The target, a DUF1858 domain-containing protein from Thermotogota: MISKNMPIPEIVDRYPFLIDFFLKKGIKLMVCGDVLWGTLEEEVNRQGKSEELDSIIKEANQIIQEKGSSGRTYLDLGGRNDG

The starting binder, an antibody Fv: VH: QVQLVQSGAEVKKPGASVKVSCKASGYIIANHAVNWMRQAPGQGLEWMGWIRLSLGLTKYADKFQGRVTFTLDTSISTAYMELSRLRSDDTAVYYCARIYTSEEGGFAYWGQGTLVTVSS VL: DVVMTQSPLSLPVTLGQPASISCRSSQSLGDNPENTELHWYLQKPGQSPQLLIYKVSNRASGVPDRFSGSGSGTDFTLKISRVEAEDVGVYYCMQEEVYYATFGQGTKLEIK

Structure prediction before any mutation:
């Protein structure tokens, strides 16, 4: 589970699949492989997304529960295509 | 103070591979991504990708996917870039770099560069 | 991927005169400088690139105040209020995203 006062490095370490989830919401958790620091709330405020944060966290926690406790997954996506 | 020191110049034939090292001091290398760039003679800078060991993540620019490999040996604080199936247009100076901080951004720390010359 | 386009590519300048370099991105990089990963580098002859300006307008440590950066969205500018001989080199803009970075083509500044 994540919360708005959780440090971003902890979020990325425990749930690396949330990097893409937050990016699709317009929230960056890292830049060229270097993870932003501070709490999720602090960084989202800097990025101007504060009003959406509670609903985004709720959705993120639902994704975490759907993936279960299968442990960390390495993300080597070479040539990442997201659009 | 943060320093990145690279291996010396290399001369290779087409079809060979090259492995460039980047030794870090002044910080724990696993705690930051190591980015790689190159610069052909008289040309601009080109981003190649990064490795972040603590996240178990590696990203390669599409142009180099399948030919480049980044590795890192924390016991000697050294990152490596290996480029295979070399062509003459791979002749370039290769750089490793690290950002200042994620709050301030930008590549503040650069290695001195490693000239790789590919000629027949 | 975001493409960065610099102009001019060659910039001859008289000592003591101002200089201006443009960088344009193919997609908006945002309007808030705290969120805009647009950076400028100077590569002096024979040297590695050095960080000059980070996040649009912040001078890196040791960079003289005659250098300034500005812009938002897709248009960014580096200005030198009075060019000195030590400013010779190639200037690059760069943007960073979550997974990748891209450089502009470079602007070679020379004293004419």
């Amino acid at each position: 589970m994540i919360s708005k006062n959780m440090p971003i490095p902890e979020i990325v370490d425990r749930y690396p699949f949330l990097i893409d989830f937050f990016l699709k919401k317009g929230i960056k958790l890292m830049v060229c492989g270097d993870v932003l620091w501070g709490t999720l709330e602090e960084e989202v405020n800097r990025q101007g997304k504060s009003e959406e944060l509670d609903s985004i966290i709720k959705e993120a926690n639902q994704i975490i529960q759907e993936k279960g406790s299968s442990g960390r997954t390495y993300l080597d996506l070479g040539g990442r295509n997201d659009g | 103070q943060v320093q990145l020191v690279q291996s010396g110049a290399e001369v290779k034939k087409p079809g060979a591979s090259v492995k460039v090292s980047c030794k870090a001091s002044g910080y724990i290398i696993a705690n930051h991504a190591v980015n790689w760039m190159r610069q052909a003679p008289g040309q601009g800078l080109e981003w190649m990708g990064w490795i972040r060991l603590s996240l178990g993540l590696t990203k390669y620019a599409d142009k180099f996917q399948g030919r480049v490999t980044f590795t890192l040996d924390t016991s000697i604080s050294t990152a490596y870039m290996e480029l295979s199936r070399l062509r003459s247009d791979d002749t370039a100076v290769y750089y490793c770099a690290r950002i200042y901080t994620s709050e301030e951004g930008g590549f503040a720390y650069w290695g001195q560069g490693t000239l790789v010359t590919v000629s027949s | 991927d975001v493409v960065m386009t610099q102009s001019p590519l060659s910039l001859p300048v008289t000592l003591g005169q101002p200089a201006s370099i443009s960088c344009r991105s193919s997609q908006s990089l945002g309007d808030n400088p705290e969120n805009t990963e647009l950076h400028w580098y100077l590569q002096k002859p024979g040297q590695s690139p050095q960080l000059l300006i980070y996040k649009v307008s912040n001078r890196a440590s040791g960079v003289p105040d005659r250098f300034s950066g500005s812009g938002s969205g897709t248009d960014f500018t580096l200005k030198i209020s009075r060019v000195e001989a030590e400013d010779v080199g190639v200037y690059y803009c760069m943007q960073e995203e979550v997974y990748y970075a891209t450089f502009g083509q470079g602007t070679k500044l020379e004293i004419k």

The site centres on a target loop running from Lys28 to Leu36, largely nonpolar but carrying the acidic Asp34. Nearby helices add Val12, Ile19, Asp20, Leu23, Arg46 and Gln47. Binder residues carry H: (heavy) or L: (light) and are numbered sequentially along each chain; target residues have no prefix. Every structure and outcome here is computed rather than measured.

## Mutant 1: H:Trp50 and H:Thr101

Q: So if I introduce H:Trp50→Tyr and H:Thr101→Leu, does predicted binding go down?

A: Yes, it drops. Tryptophan lies against Met30, Cys32 and Gly33, while tyrosine misses Met30. The binder shifts, losing hydrogen bonds to the loop's backbone. Neither residue at H:101 makes steady contact, but the blame cannot be divided. The starting design remains the running best.

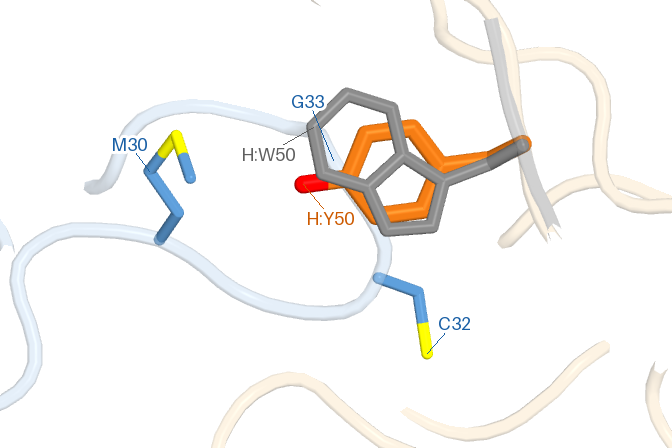
H:Trp50→Tyr beside Met30, Cys32 and Gly33, with the old side chain gray, the new one orange and target residues blue. These views use one predicted model apiece and draw its polar contacts as dashes; the text counts only contacts that most of the models share.

## Mutant 2: H:Ser54

Q: Is predicted binding lower or higher after H:Ser54→Trp?

A: Neither; essentially the same. Both side chains only graze Asp13, so the large ring finds little to grip, and H:Leu55 loses touch with Val12. Serine stays.

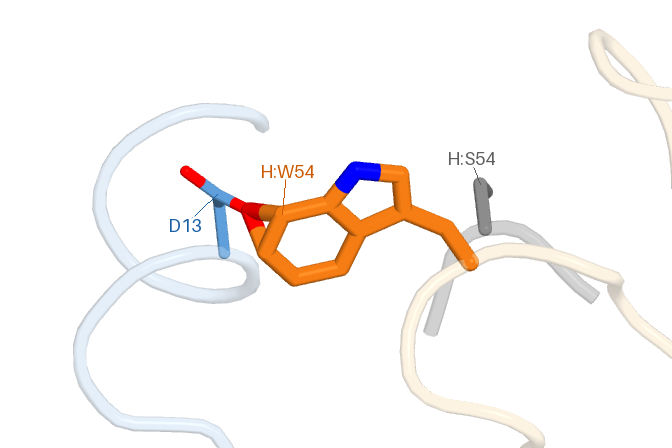
H:Ser54→Trp near Asp13.

## Mutant 3: H:Ala33

Q: How would you characterise the impact of H:Ala33→Arg on the bound state?

A: It is predicted to be destabilised. Alanine sits against Gly33 and hydrogen-bonds to Asp34 through its backbone. With arginine, the binder cannot be placed reliably, so crowding is only a plausible guess. Alanine stays.

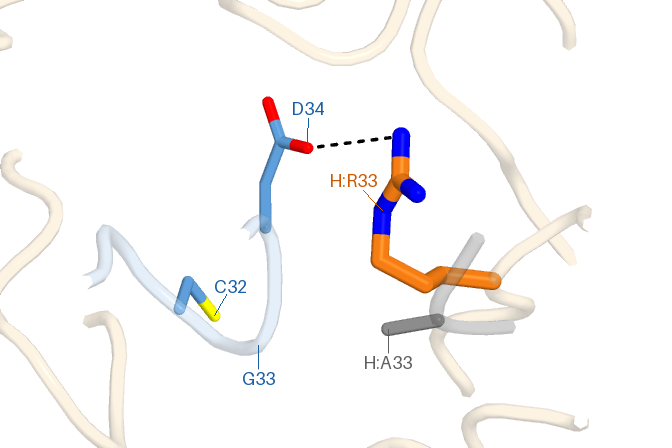
H:Ala33→Arg with Cys32, Gly33 and Asp34.

## Mutant 4: H:Arg52

Q: If I introduce H:Arg52→Asn, does predicted binding go down?

A: No, it goes up. This CDR-H2 swap gives up a salt bridge to Asp34 but keeps the hydrogen bond to Gly33's backbone. Framework residue H:Trp47 now meets Cys32, and L:Val98 gains a backbone hydrogen bond with Gly33. The shorter side chain may let the loop settle closer. This becomes the running best.

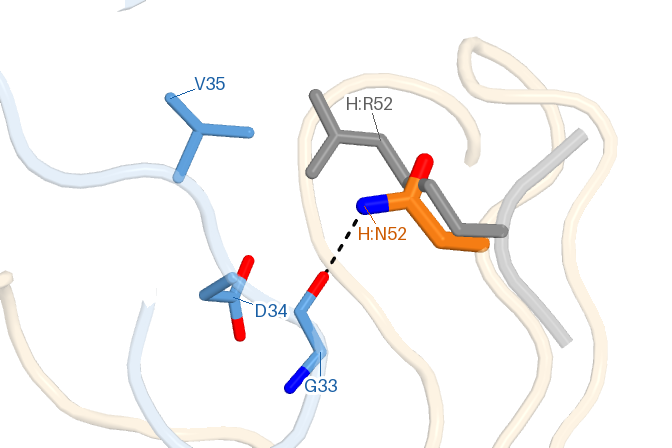
H:Arg52→Asn beside Gly33, Asp34 and Val35.

## Mutant 5: H:Ser102

Q: Is modelled binding lower or higher after H:Ser102→Tyr?

A: About the same. In CDR-H3, serine rests on Leu36, whereas tyrosine merely brushes Val35 and Trp37. The swap is not kept.

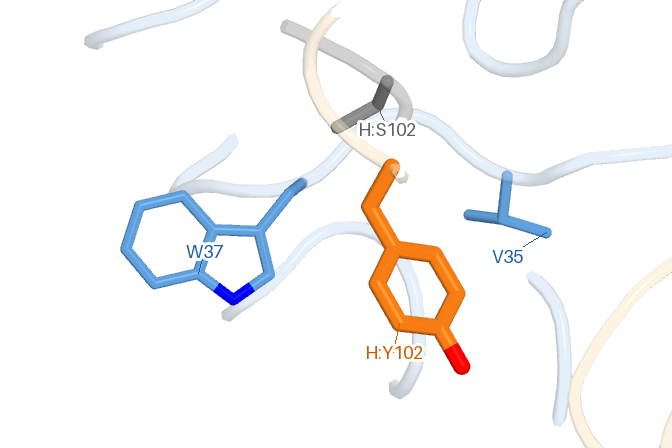
H:Ser102→Tyr near Val35 and Trp37.

## Mutant 6: H:Trp50

Q: What does H:Trp50→Tyr alone do to the bound state?

A: Its predicted stability is essentially unaltered. Tyrosine keeps only the Gly33 contact, and the binder shifts, breaking L:Glu97's links to Lys28 and Cys32. However, H:Leu57 picks up Met30 while H:Asn35 and H:Ile99 press on Cys32, perhaps compensating. Because the background has changed since mutant 1, this does not pin that loss on H:Thr101→Leu. Tryptophan stays.

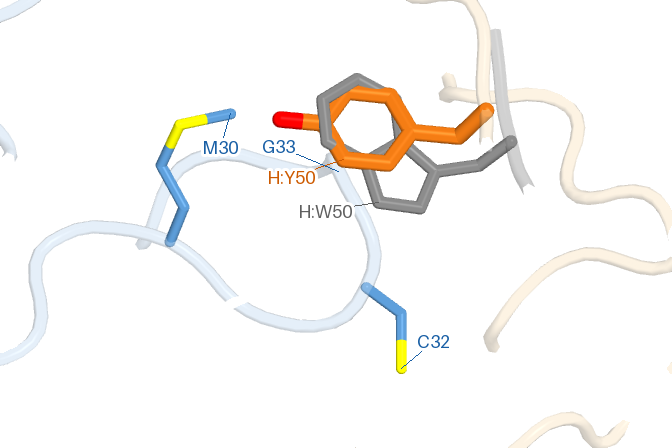
H:Trp50→Tyr with Met30, Cys32 and Gly33.

## Mutant 7: H:Ile99

Q: So if I introduce H:Ile99→Leu, does computed binding fall?

A: No, it holds steady. Both isomers put similar nonpolar bulk against Asp34. Nearby, H:Glu103 gains a hydrogen bond to Trp37's backbone while H:His32 loses its bond to Asp34. The running best is unchanged.

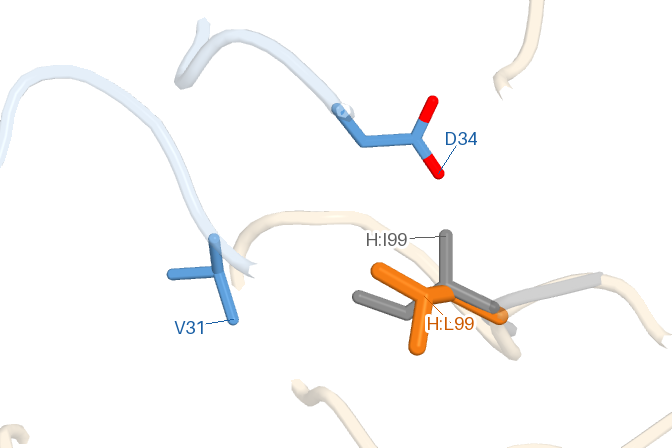
H:Ile99→Leu beside Val31 and Asp34.

## Mutant 8: L:Asn35

Q: Is predicted binding lower or higher after L:Asn35→Gln?

A: Neither. This CDR-L1 asparagine hydrogen-bonds to the backbones of Arg46 and Gln47. The longer amide keeps the Arg46 bond and still leans on Gln47, apparently doing much the same job. Asparagine stays.

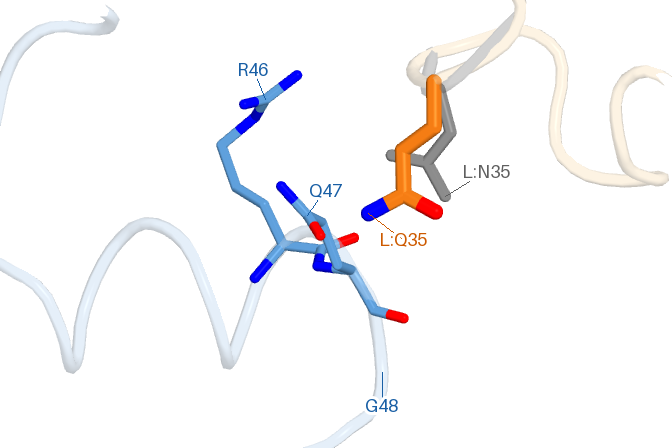
L:Asn35→Gln near Arg46, Gln47 and Gly48.

## Mutant 9: H:Leu55

Q: How does H:Leu55→Gly affect the bound state?

A: Its modelled stability hardly changes. Leucine covers Val12 and Val35, while glycine only skims Val12, Asp13 and Pro16. The binder shifts and L:Asn35 loses its Arg46 bond. The contacts do not explain why this costs so little. Leucine stays.

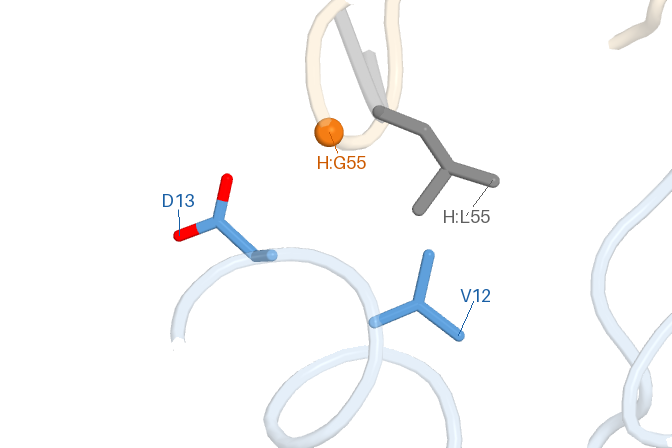
H:Leu55→Gly near Val12 and Asp13.

## Mutant 10: L:Glu34

Q: If I introduce L:Glu34→Arg, does predicted binding go down?

A: No, it holds steady. Glutamate bonds to Arg46 through its own backbone, and arginine retains just glancing contact with Arg46 and Gly48. There is no salt bridge to lose, which may explain why reversing the charge is tolerated. The swap is set aside.

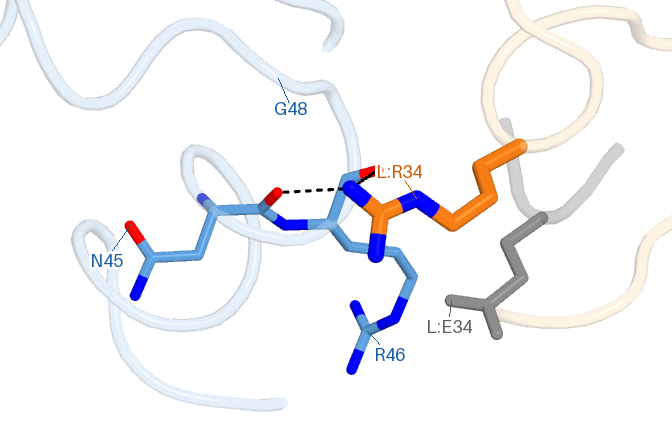
L:Glu34→Arg with Asn45, Arg46 and Gly48.

## Mutant 11: H:Asn35 and H:Trp50

Q: Is predicted binding lower or higher after H:Asn35→Trp and H:Trp50→Ile?

A: Far lower. The new tryptophan keeps asparagine's hydrogen bond to Cys32's backbone and adds packing there. Isoleucine, though, loses Met30 and scarcely reaches Cys32 and Gly33. The binder moves, breaking L:Glu97's salt bridge to Lys28 and L:Asn35's bond to Arg46. Relocating the bulk probably distorts the loop's cradle, though neither swap is tested alone. Both are dropped.

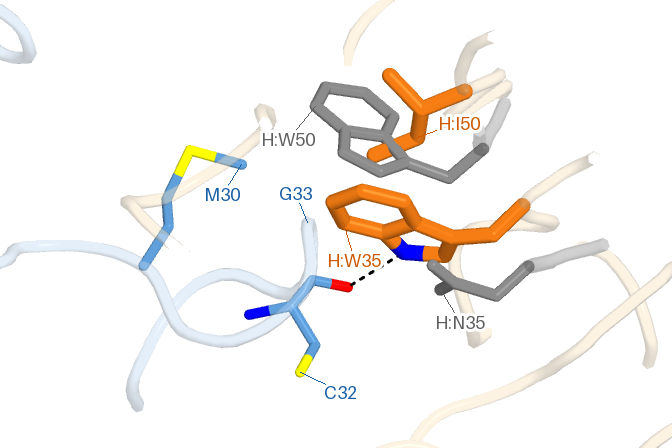
H:Asn35→Trp and H:Trp50→Ile around Met30, Cys32 and Gly33.

## Mutant 12: L:Asn35

Q: How would you characterise the impact of L:Asn35→Asp on the bound state?

A: Its computed stability is about the same. Aspartate trades hydrogen bonds to the target's backbone for a salt bridge with Arg46, while L:Asn32 takes over bonding to that residue's backbone. The exchange looks even, and asparagine stays.

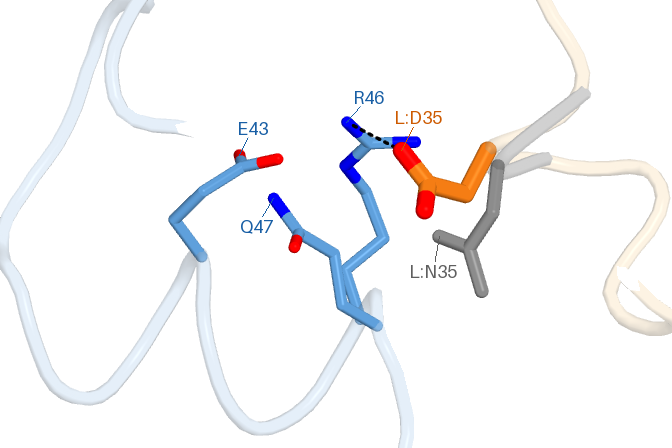
L:Asn35→Asp near Glu43, Arg46 and Gln47.

## Mutant 13: L:Glu34

Q: So if I introduce L:Glu34→Trp, does modelled binding drop?

A: No, it holds level. The backbone hydrogen bond to Arg46 survives, and the ring adds no contact. Glutamate stays.

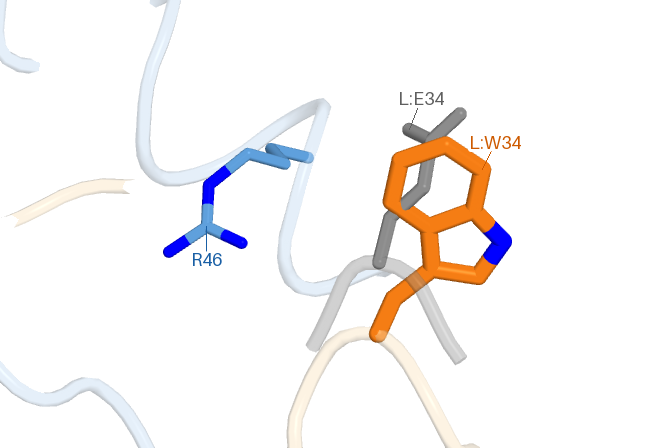
L:Glu34→Trp beside Arg46.

## Mutant 14: H:Ile99

Q: Is predicted binding lower or higher after H:Ile99→Gly?

A: Higher. Isoleucine presses on Asp34, which glycine hardly reaches. H:Ser102 gains contact with Trp37, although H:His32 and H:Asn35 lose their hydrogen bonds to the target. Since leucine behaves like isoleucine, removing greasy bulk beside a charged group may be what helps, or glycine may let CDR-H3 relax. This becomes the running best.

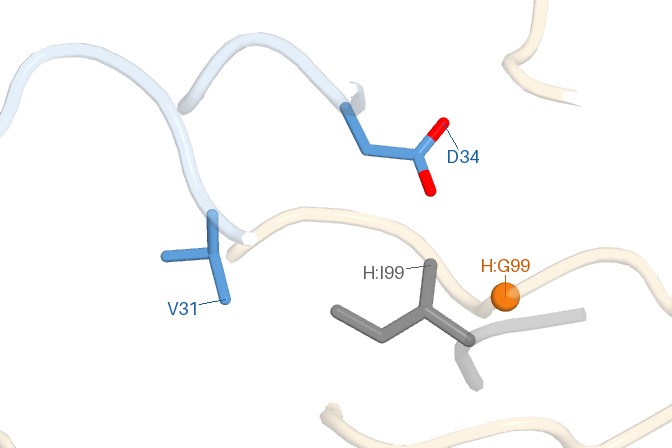
H:Ile99→Gly beside Val31 and Asp34.

## Mutant 15: L:Tyr99 and L:Tyr100

Q: What do L:Tyr99→Arg and L:Tyr100→Leu do to the bound state?

A: They are predicted to destabilise it. L:Tyr99 spreads over Ile19, Asp20, Leu23 and Met30 and hydrogen-bonds to Asp20; arginine offers only a salt bridge to Asp20. Either residue at L:100 just brushes Cys32. The binder shifts and loses the Lys28 salt bridge. Lost aromatic packing is a plausible cause, but the swaps are not separated. Neither is kept.

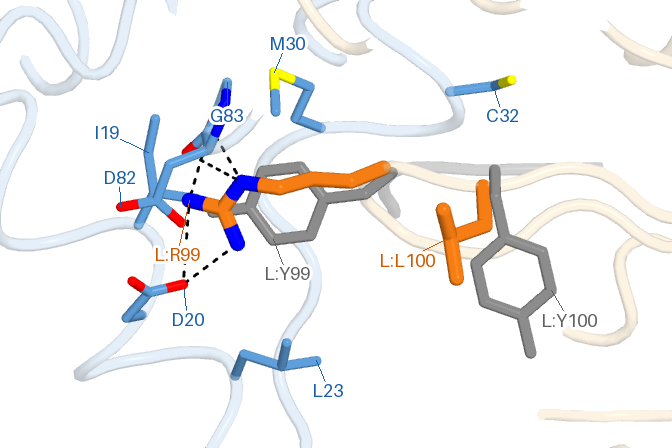
L:Tyr99→Arg and L:Tyr100→Leu with target residues including Ile19, Asp20, Leu23, Met30 and Cys32.

## Mutant 16: H:Ser102 and L:Glu96

Q: If I introduce H:Ser102→Tyr and L:Glu96→Met, does predicted binding go down?

A: No, it goes up. Serine's contact with Trp37 gives way to tyrosine lying against Arg46. Methionine touches Val31 and Cys32 as glutamate does, and probably suits these nonpolar neighbours better. The tyrosine swap is neutral in mutant 5, but on a different background, so either swap or both may contribute. Both are kept.

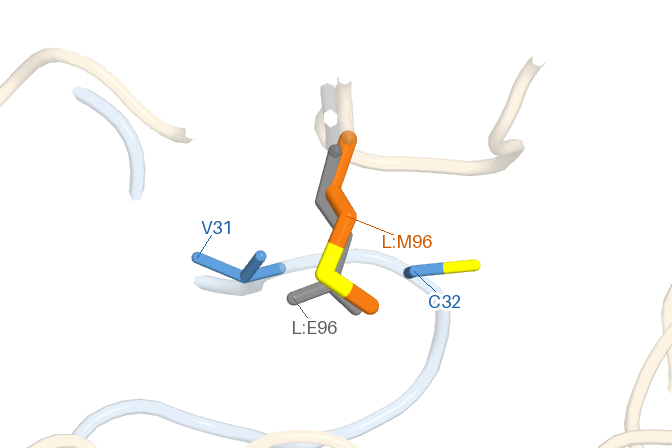
L:Glu96→Met beside Val31 and Cys32.

## What this target wants

The overall best carries H:Arg52→Asn, H:Ile99→Gly, H:Ser102→Tyr and L:Glu96→Met. It is predicted to bind far better than the start, with a confidently modelled interface.

Its sequence: VH: QVQLVQSGAEVKKPGASVKVSCKASGYIIANHAVNWMRQAPGQGLEWMGWINLSLGLTKYADKFQGRVTFTLDTSISTAYMELSRLRSDDTAVYYCARGYTYEEGGFAYWGQGTLVTVSS VL: DVVMTQSPLSLPVTLGQPASISCRSSQSLGDNPENTELHWYLQKPGQSPQLLIYKVSNRASGVPDRFSGSGSGTDFTLKISRVEAEDVGVYYCMQMEVYYATFGQGTKLEIK

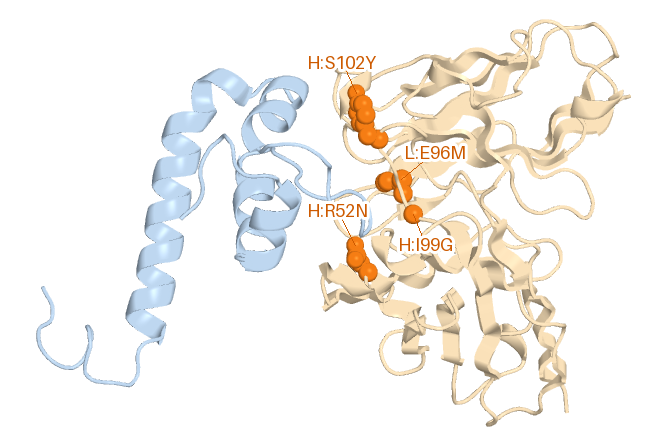
The final complex, with the target pale blue, the binder pale orange and changed side chains as orange spheres.

The predictions favour a close fit around Met30 to Asp34. H:Ala33 and H:Tyr100 bond to Asp34 through their backbones, while L:Glu97 and L:Val98 pair with the loop's backbone and L:Glu97 also bridges to Lys28. Around them, the preferred choices are an aromatic at H:50, a short amide at H:52 and glycine at H:99. Methionine at L:96 and tyrosine at H:102 are favoured as a pair, and L:Tyr99 covers the patch around Ile19 and Asp20.

The predictions argue against arginine at H:33, moving the tryptophan from H:50 to H:35 with isoleucine in its place, and replacing the CDR-L3 tyrosines with arginine and leucine. The swaps tried at H:54, H:55, L:34 and L:35 make little difference. Overall, fitting the central loop appears to matter more than adding salt bridges.